The target is a TonB C-terminal domain-containing protein from Burkholderiales, and the sequence shown may be one domain of it. The starting design is a 91-residue minibinder.

Target: MRHAITVLAAASLLAACQSTPPPALNTPTSAPPRTPAAIQLAASIDAYKSLVAQQIMAANAEYIFSGRLPPMLPAIVVLDLSVGPDGELKSVHVHRSRDSEASAAALAAVRRVPVFFPPAAHLMRRHARTFDFSETFLFNDQYRFQLRTLSGPQ

Starting design: QSDLLDILREILRFLENNLDDLDEEAFWDAFDIFSDLMKSLMMSLRRRRRQNHGDDAEAEDDEDILWDLFEQFLYYFDFFLEKKFRRRRRQ

The site spans a target loop (R68 to L73), strands carrying I76, V78, D80, H95, R96 and F131 to T136, and nearby I45, R98 and R148. The binder meets it with helices 2 and 3. All structures and binding changes are computed predictions, not measurements. Each mutant is made from and compared with the reference, the best design so far.

## Mutant 1: L81A and R89A

In helix 3, L81 rests on target V78, while R89 contacts target I45, F131 and D132. The prediction is a large loss in affinity. A81 only grazes target S134, A89 has no steady partner, and binder R88 loses its salt bridge to target D80. Alanine is probably too short at one or both positions.

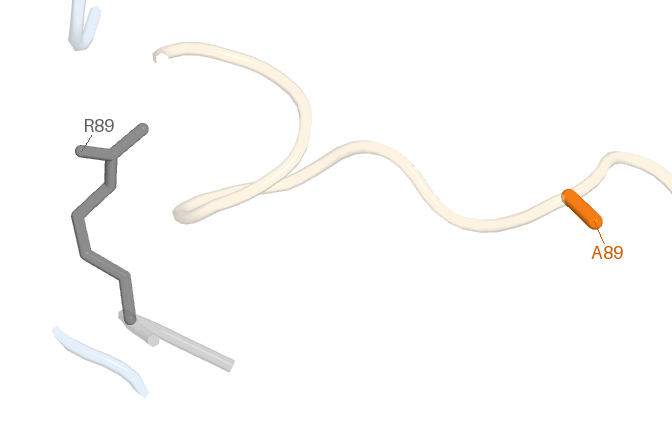
R89A, with the old binder laid onto the new pose and no target residue close enough to draw; close-ups show old side chains gray, new ones orange and target residues blue. In every panel, a dashed line is a polar contact in that particular model; the discussion ignores those that don't recur across predictions.

## Mutant 2: E24V and S35L

In helix 2, E24 hydrogen-bonds to target H95, and S35 has no steady contact. Next to the reference, this mutant is predicted to bind worse. L35 reaches target I76, but valine cannot keep the hydrogen bond, and binder W28 leaves target V78. These losses may outweigh the added contact.

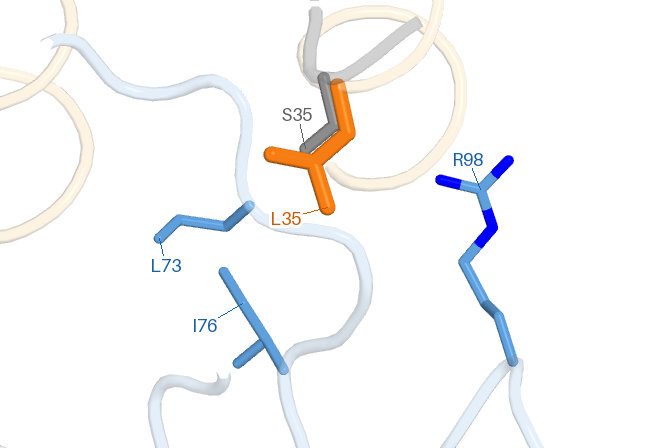
S35L with target L73, I76 and R98.

## Mutant 3: D36V and F77Y

D36 in helix 2 forms a salt bridge with target R98, and F77 in helix 3 lies against target V78 and T136. Relative to the reference, predicted binding is far weaker. The mutant cannot be placed reliably, but removing a charge pair or burying a hydroxyl could be responsible.

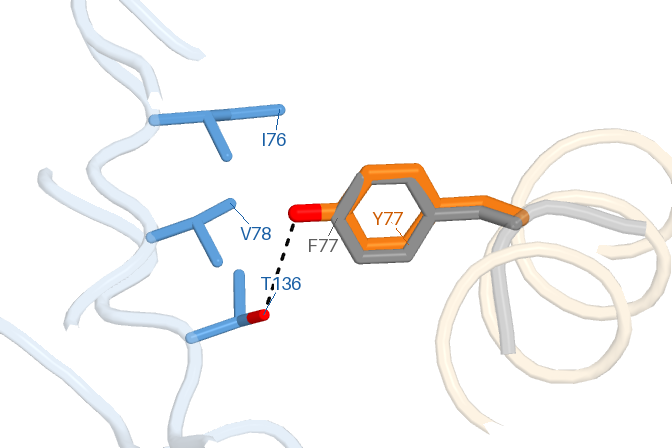
F77Y with target I76, V78 and T136.

## Mutant 4: E24R and F85L

E24 bonds to target H95, and F85 in helix 3 covers target D80, F133 and S134. The expected result is a large drop in affinity. R24 only brushes H95, while L85 keeps F133 and S134 but not D80. Reversing the charge near target R96 may be unfavorable, though neither change is isolated.

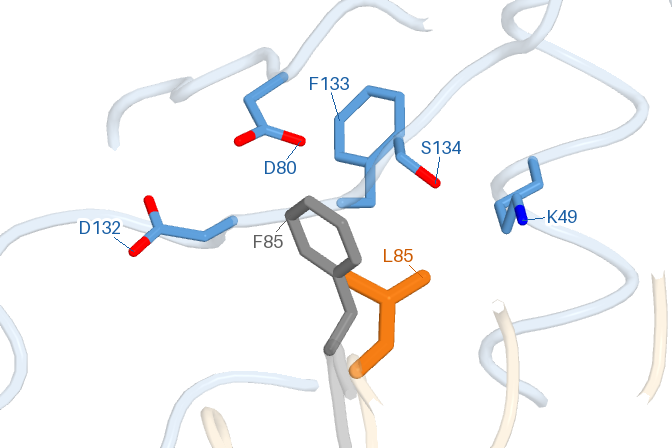
F85L with target K49, D80, D132, F133 and S134.

## Mutant 5: M38V and F70L

M38 in helix 2 and F70 in helix 3 both touch target P71, and F70 also meets target L73. The mutant is modelled to bind about as well as the reference. L70 keeps both partners, suggesting that the ring is dispensable. V38 largely withdraws, while binder K39 gains target M72.

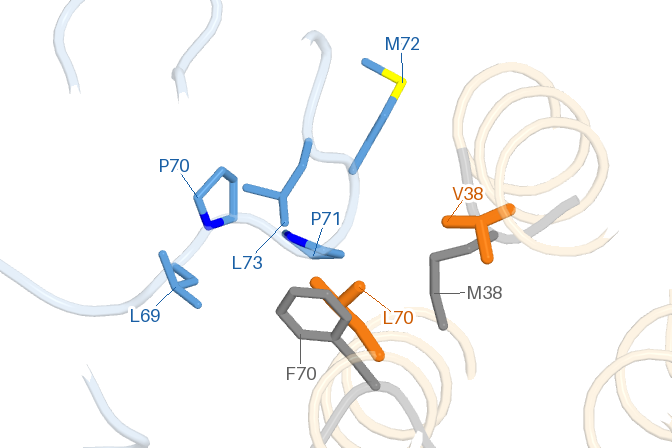
F70L and M38V with target L69 to L73.

## Mutant 6: E24T and F70H

These changes replace the residue bonded to target H95 and the ring against target P71 and L73. Computed binding falls far below the reference. With no reliable pose, the cause is unclear, although every mutant lacking E24 so far has fared worse.

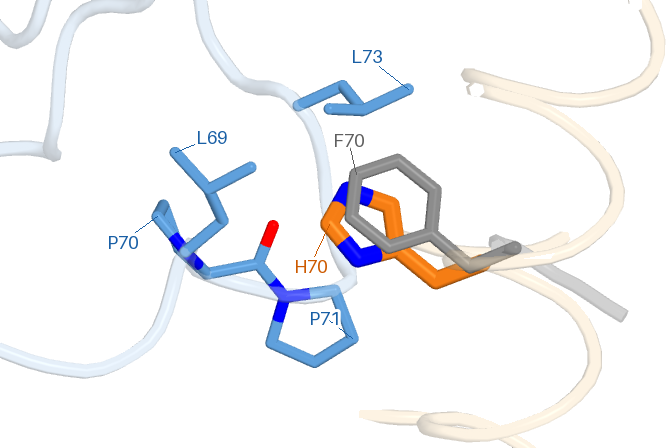
F70H with target L69, P70, P71 and L73.

## Mutant 7: L81F and R88L

L81 contacts target V78, and R88 in helix 3 forms salt bridges with target D80 and D132. A large loss in affinity is predicted. F81 meets target H95 instead, L88 has no steady partner, and binder M38 and F70 leave target P71. The bulkier ring may shift the binder, and leucine cannot pair with acids.

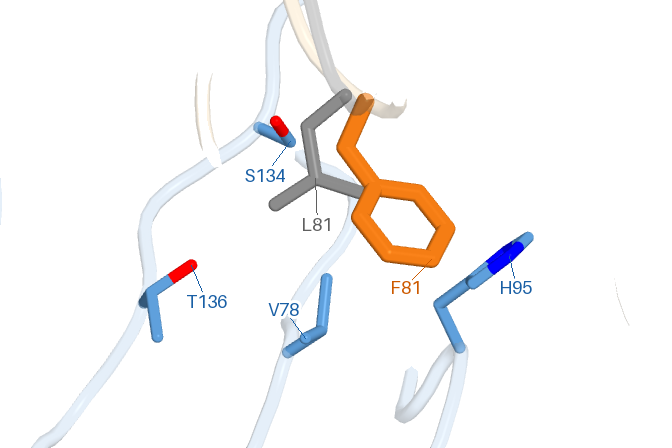
L81F with target V78, H95, S134 and T136.

## Mutant 8: F31D and L74I

F31 in helix 2 sits against target I76, and L74 in helix 3 against target R148. Next to the reference, the mutant is expected to bind far worse. Its placement is uncertain. A charge facing nonpolar I76 is a plausible cause, though isoleucine's branching may also matter.

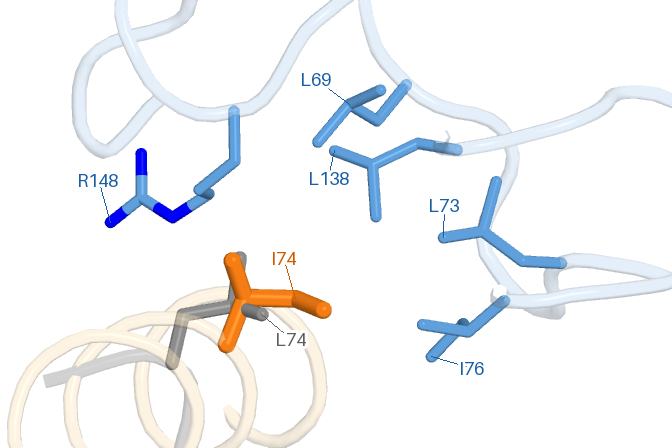
L74I with target L69, L73, I76, L138 and R148.

## Mutant 9: F85W and R88K

F85 covers target D80, F133 and S134, beside the salt bridges from R88 to target D80 and D132. Predicted binding is about level with the reference. K88 has no steady contact, but W85 adds D132 and a hydrogen bond to S134, while binder K84 pairs with D80. These gains may offset the lost arginine.

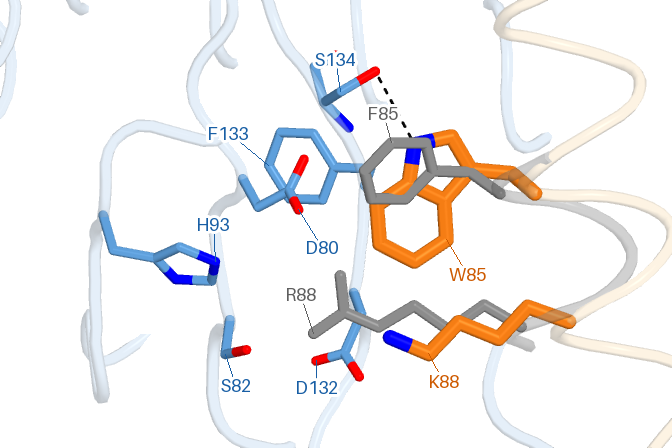
F85W and R88K with target D80, S82, H93 and D132 to S134.

## Mutant 10: D78Q and K84L

In helix 3, D78 forms a salt bridge with target R148, and K84 leans on target H95. The prediction is a steep fall in affinity. No dependable pose emerges, but neutral glutamine cannot supply the charge that complements R148.

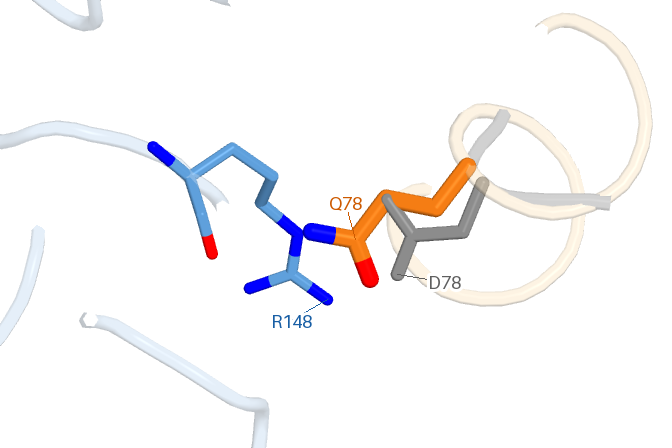
D78Q with target R148, the mutant laid onto the earlier design's pose.

## Mutant 11: M42L and D78Q

M42 in helix 2 contacts target P71 and M72, and D78 pairs with target R148. The mutant is modelled to bind far worse than the reference. Its pose is also unresolved. Sharing D78Q with mutant 10 points toward the salt bridge, without clearing the accompanying changes.

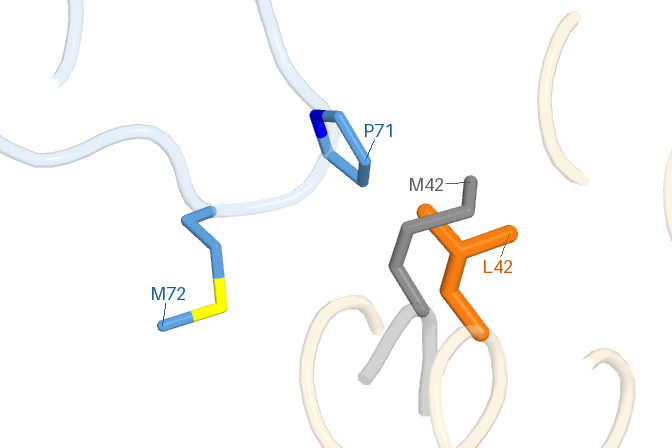
M42L with target P71 and M72.

## Mutant 12: D32N and R88Q

D32 in helix 2 forms salt bridges with target R96 and R98, as R88 does with target D80 and D132. Relative to the reference, computed binding is weaker. N32 keeps a hydrogen bond to R98, and Q88 has no steady partner. Binder K84 takes up D80, but probably cannot make up for the lost charge pairs.

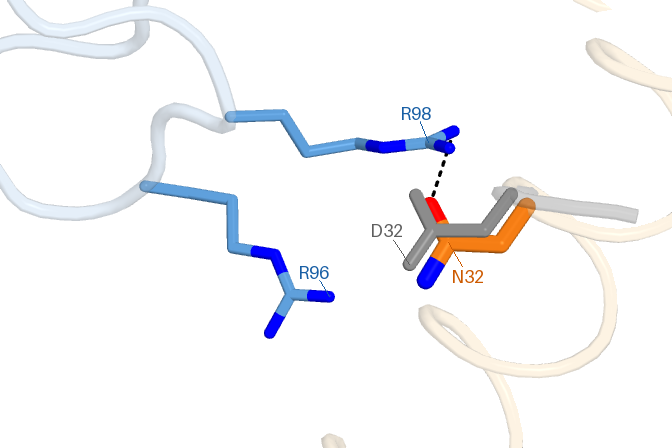
D32N with target R96 and R98.

## Mutant 13: M42Y and L74D

M42 lies against target P71 and M72, and L74 against target R148. The expected outcome is a large loss in affinity. Y42 keeps both partners and D74 gains a salt bridge to R148, but binder M38, M43 and W67 each lose contact with part of the loop. Disturbed packing may cost more than the charge pair returns.

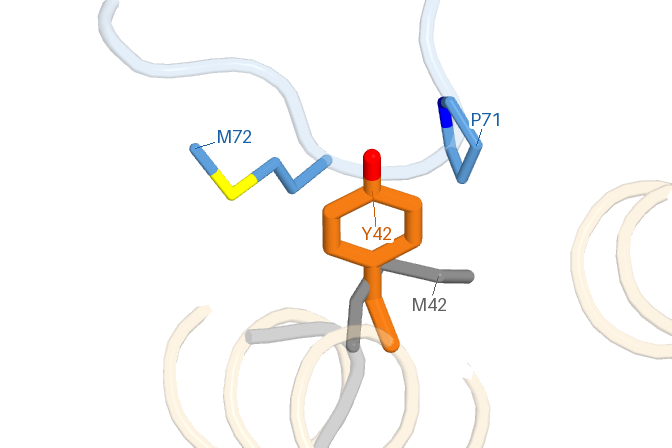
M42Y with target P71 and M72.

## Mutant 14: M38L and W67H

M38 touches target P71, and W67 in helix 3 spreads across target R68 to P71. The mutant is predicted to bind better than the reference. L38 retains P71, and the smaller H67 keeps only R68 and P71, so the contacts do not explain the gain. Both changes are carried forward.

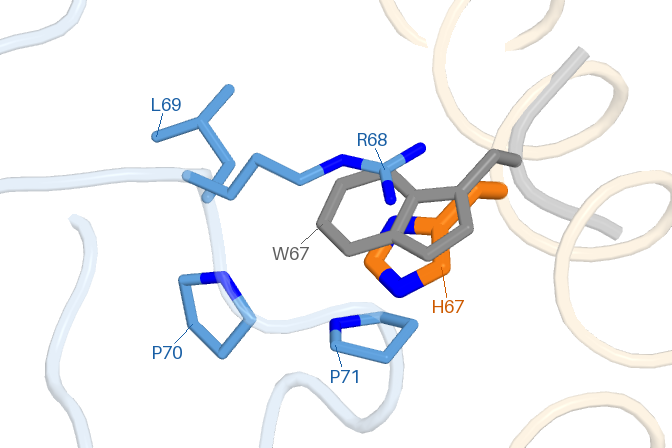
W67H with target R68, L69, P70 and P71.

## Mutant 15: F85Y and R89M

F85 covers target D80, F133 and S134, while R89 contacts target I45, F131 and D132. Modelled binding is weaker than in the new reference. Y85 hydrogen-bonds to D80, but binder R88 loses its salt bridge there, and M89 makes only a backbone hydrogen bond with target R125. As in mutant 1, losing R89 may be costly.

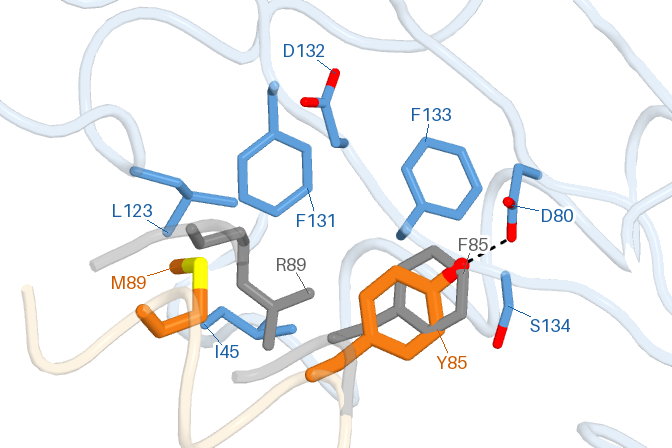
R89M and F85Y with target I45, D80, L123 and F131 to S134.

## Mutant 16: K84L and F85Q

K84 leans on target H95, and F85 on target D80, F133 and S134. The prediction is a gain in affinity. L84 scarcely reaches H95, while Q85 keeps F133 and S134 and hydrogen-bonds to D80. Binder R88 adds hydrogen bonds to target S82 and the target L81 backbone, so a better polar network may explain the gain. Both changes are kept.

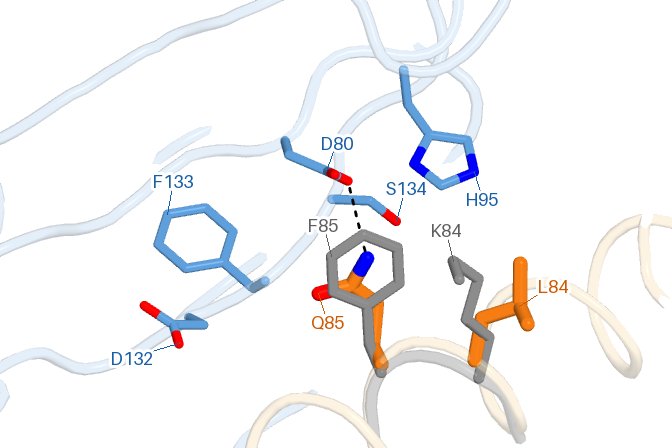
F85Q and K84L with target D80, H95 and D132 to S134.

## Mutant 17: S35F and F70Q

S35 has no steady partner, and F70 contacts target P71 and L73. Next to the reference, the mutant is expected to bind better. F35 meets target I76, and Q70 hydrogen-bonds to the backbone of target P70 and L73. Binder Q85 moves its hydrogen bond from target D80 to S134. Nonpolar cover and backbone bonding may both help, and both changes are kept.

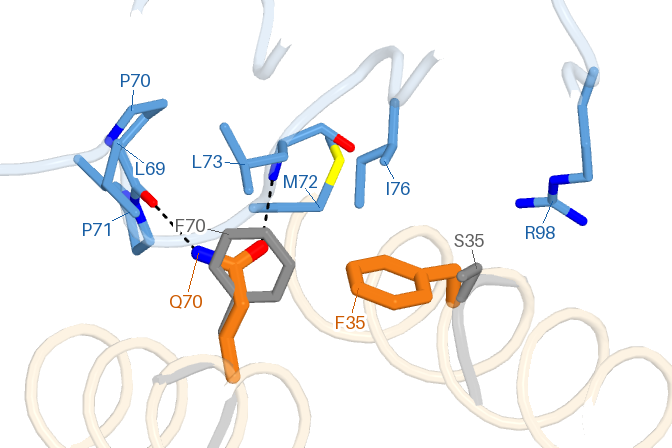
F70Q and S35F with target L69 to L73, I76 and R98, the old binder laid onto the new pose.

## What the target wants

Mutant 17 is the best design overall, combining S35F, M38L, W67H, F70Q, K84L and F85Q. It is predicted to bind far better than the start, with a confidently modelled interface.

Final design: QSDLLDILREILRFLENNLDDLDEEAFWDAFDIFFDLLKSLMMSLRRRRRQNHGDDAEAEDDEDILHDLQEQFLYYFDFFLEKLQRRRRRQ

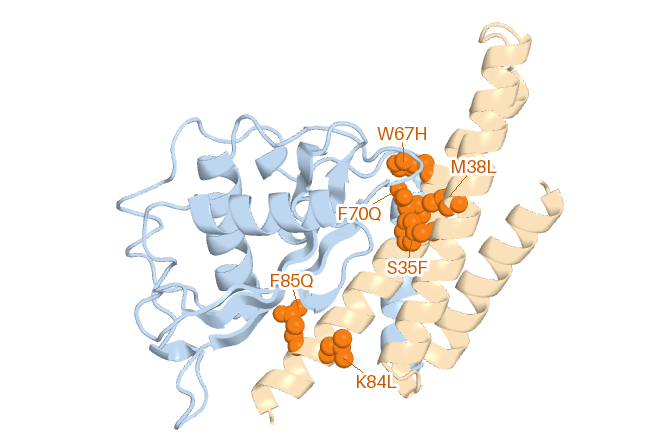
The final complex, with the target pale blue, the binder pale orange and side chains that differ from the start as orange spheres.

Because the changes came in pairs, individual preferences are inferred. The predictions favor nonpolar binder residues over the strands: F31 and F35 on target I76, and F77 and L81 on target V78. Around them, they favor acids at 32 and 36 for target R96 and R98, at 78 for target R148 (beside binder L74), and at 24 for target H95. Binder R88 suits target D80, and binder R89 suits target I45 and the D132 backbone.

At the target loop, the predictions favor nonpolar L38 and M42 from the binder against P71 and M72, histidine at 67 near R68, and glutamine at 70 to bond with the backbone. Glutamine at 85 likewise suits target S134.

They disfavor removing the charged partners without compensation, placing acids at 31 or 74, and greatly resizing 42 or 81. Extra bulk or an added salt bridge does not by itself ensure better predicted binding.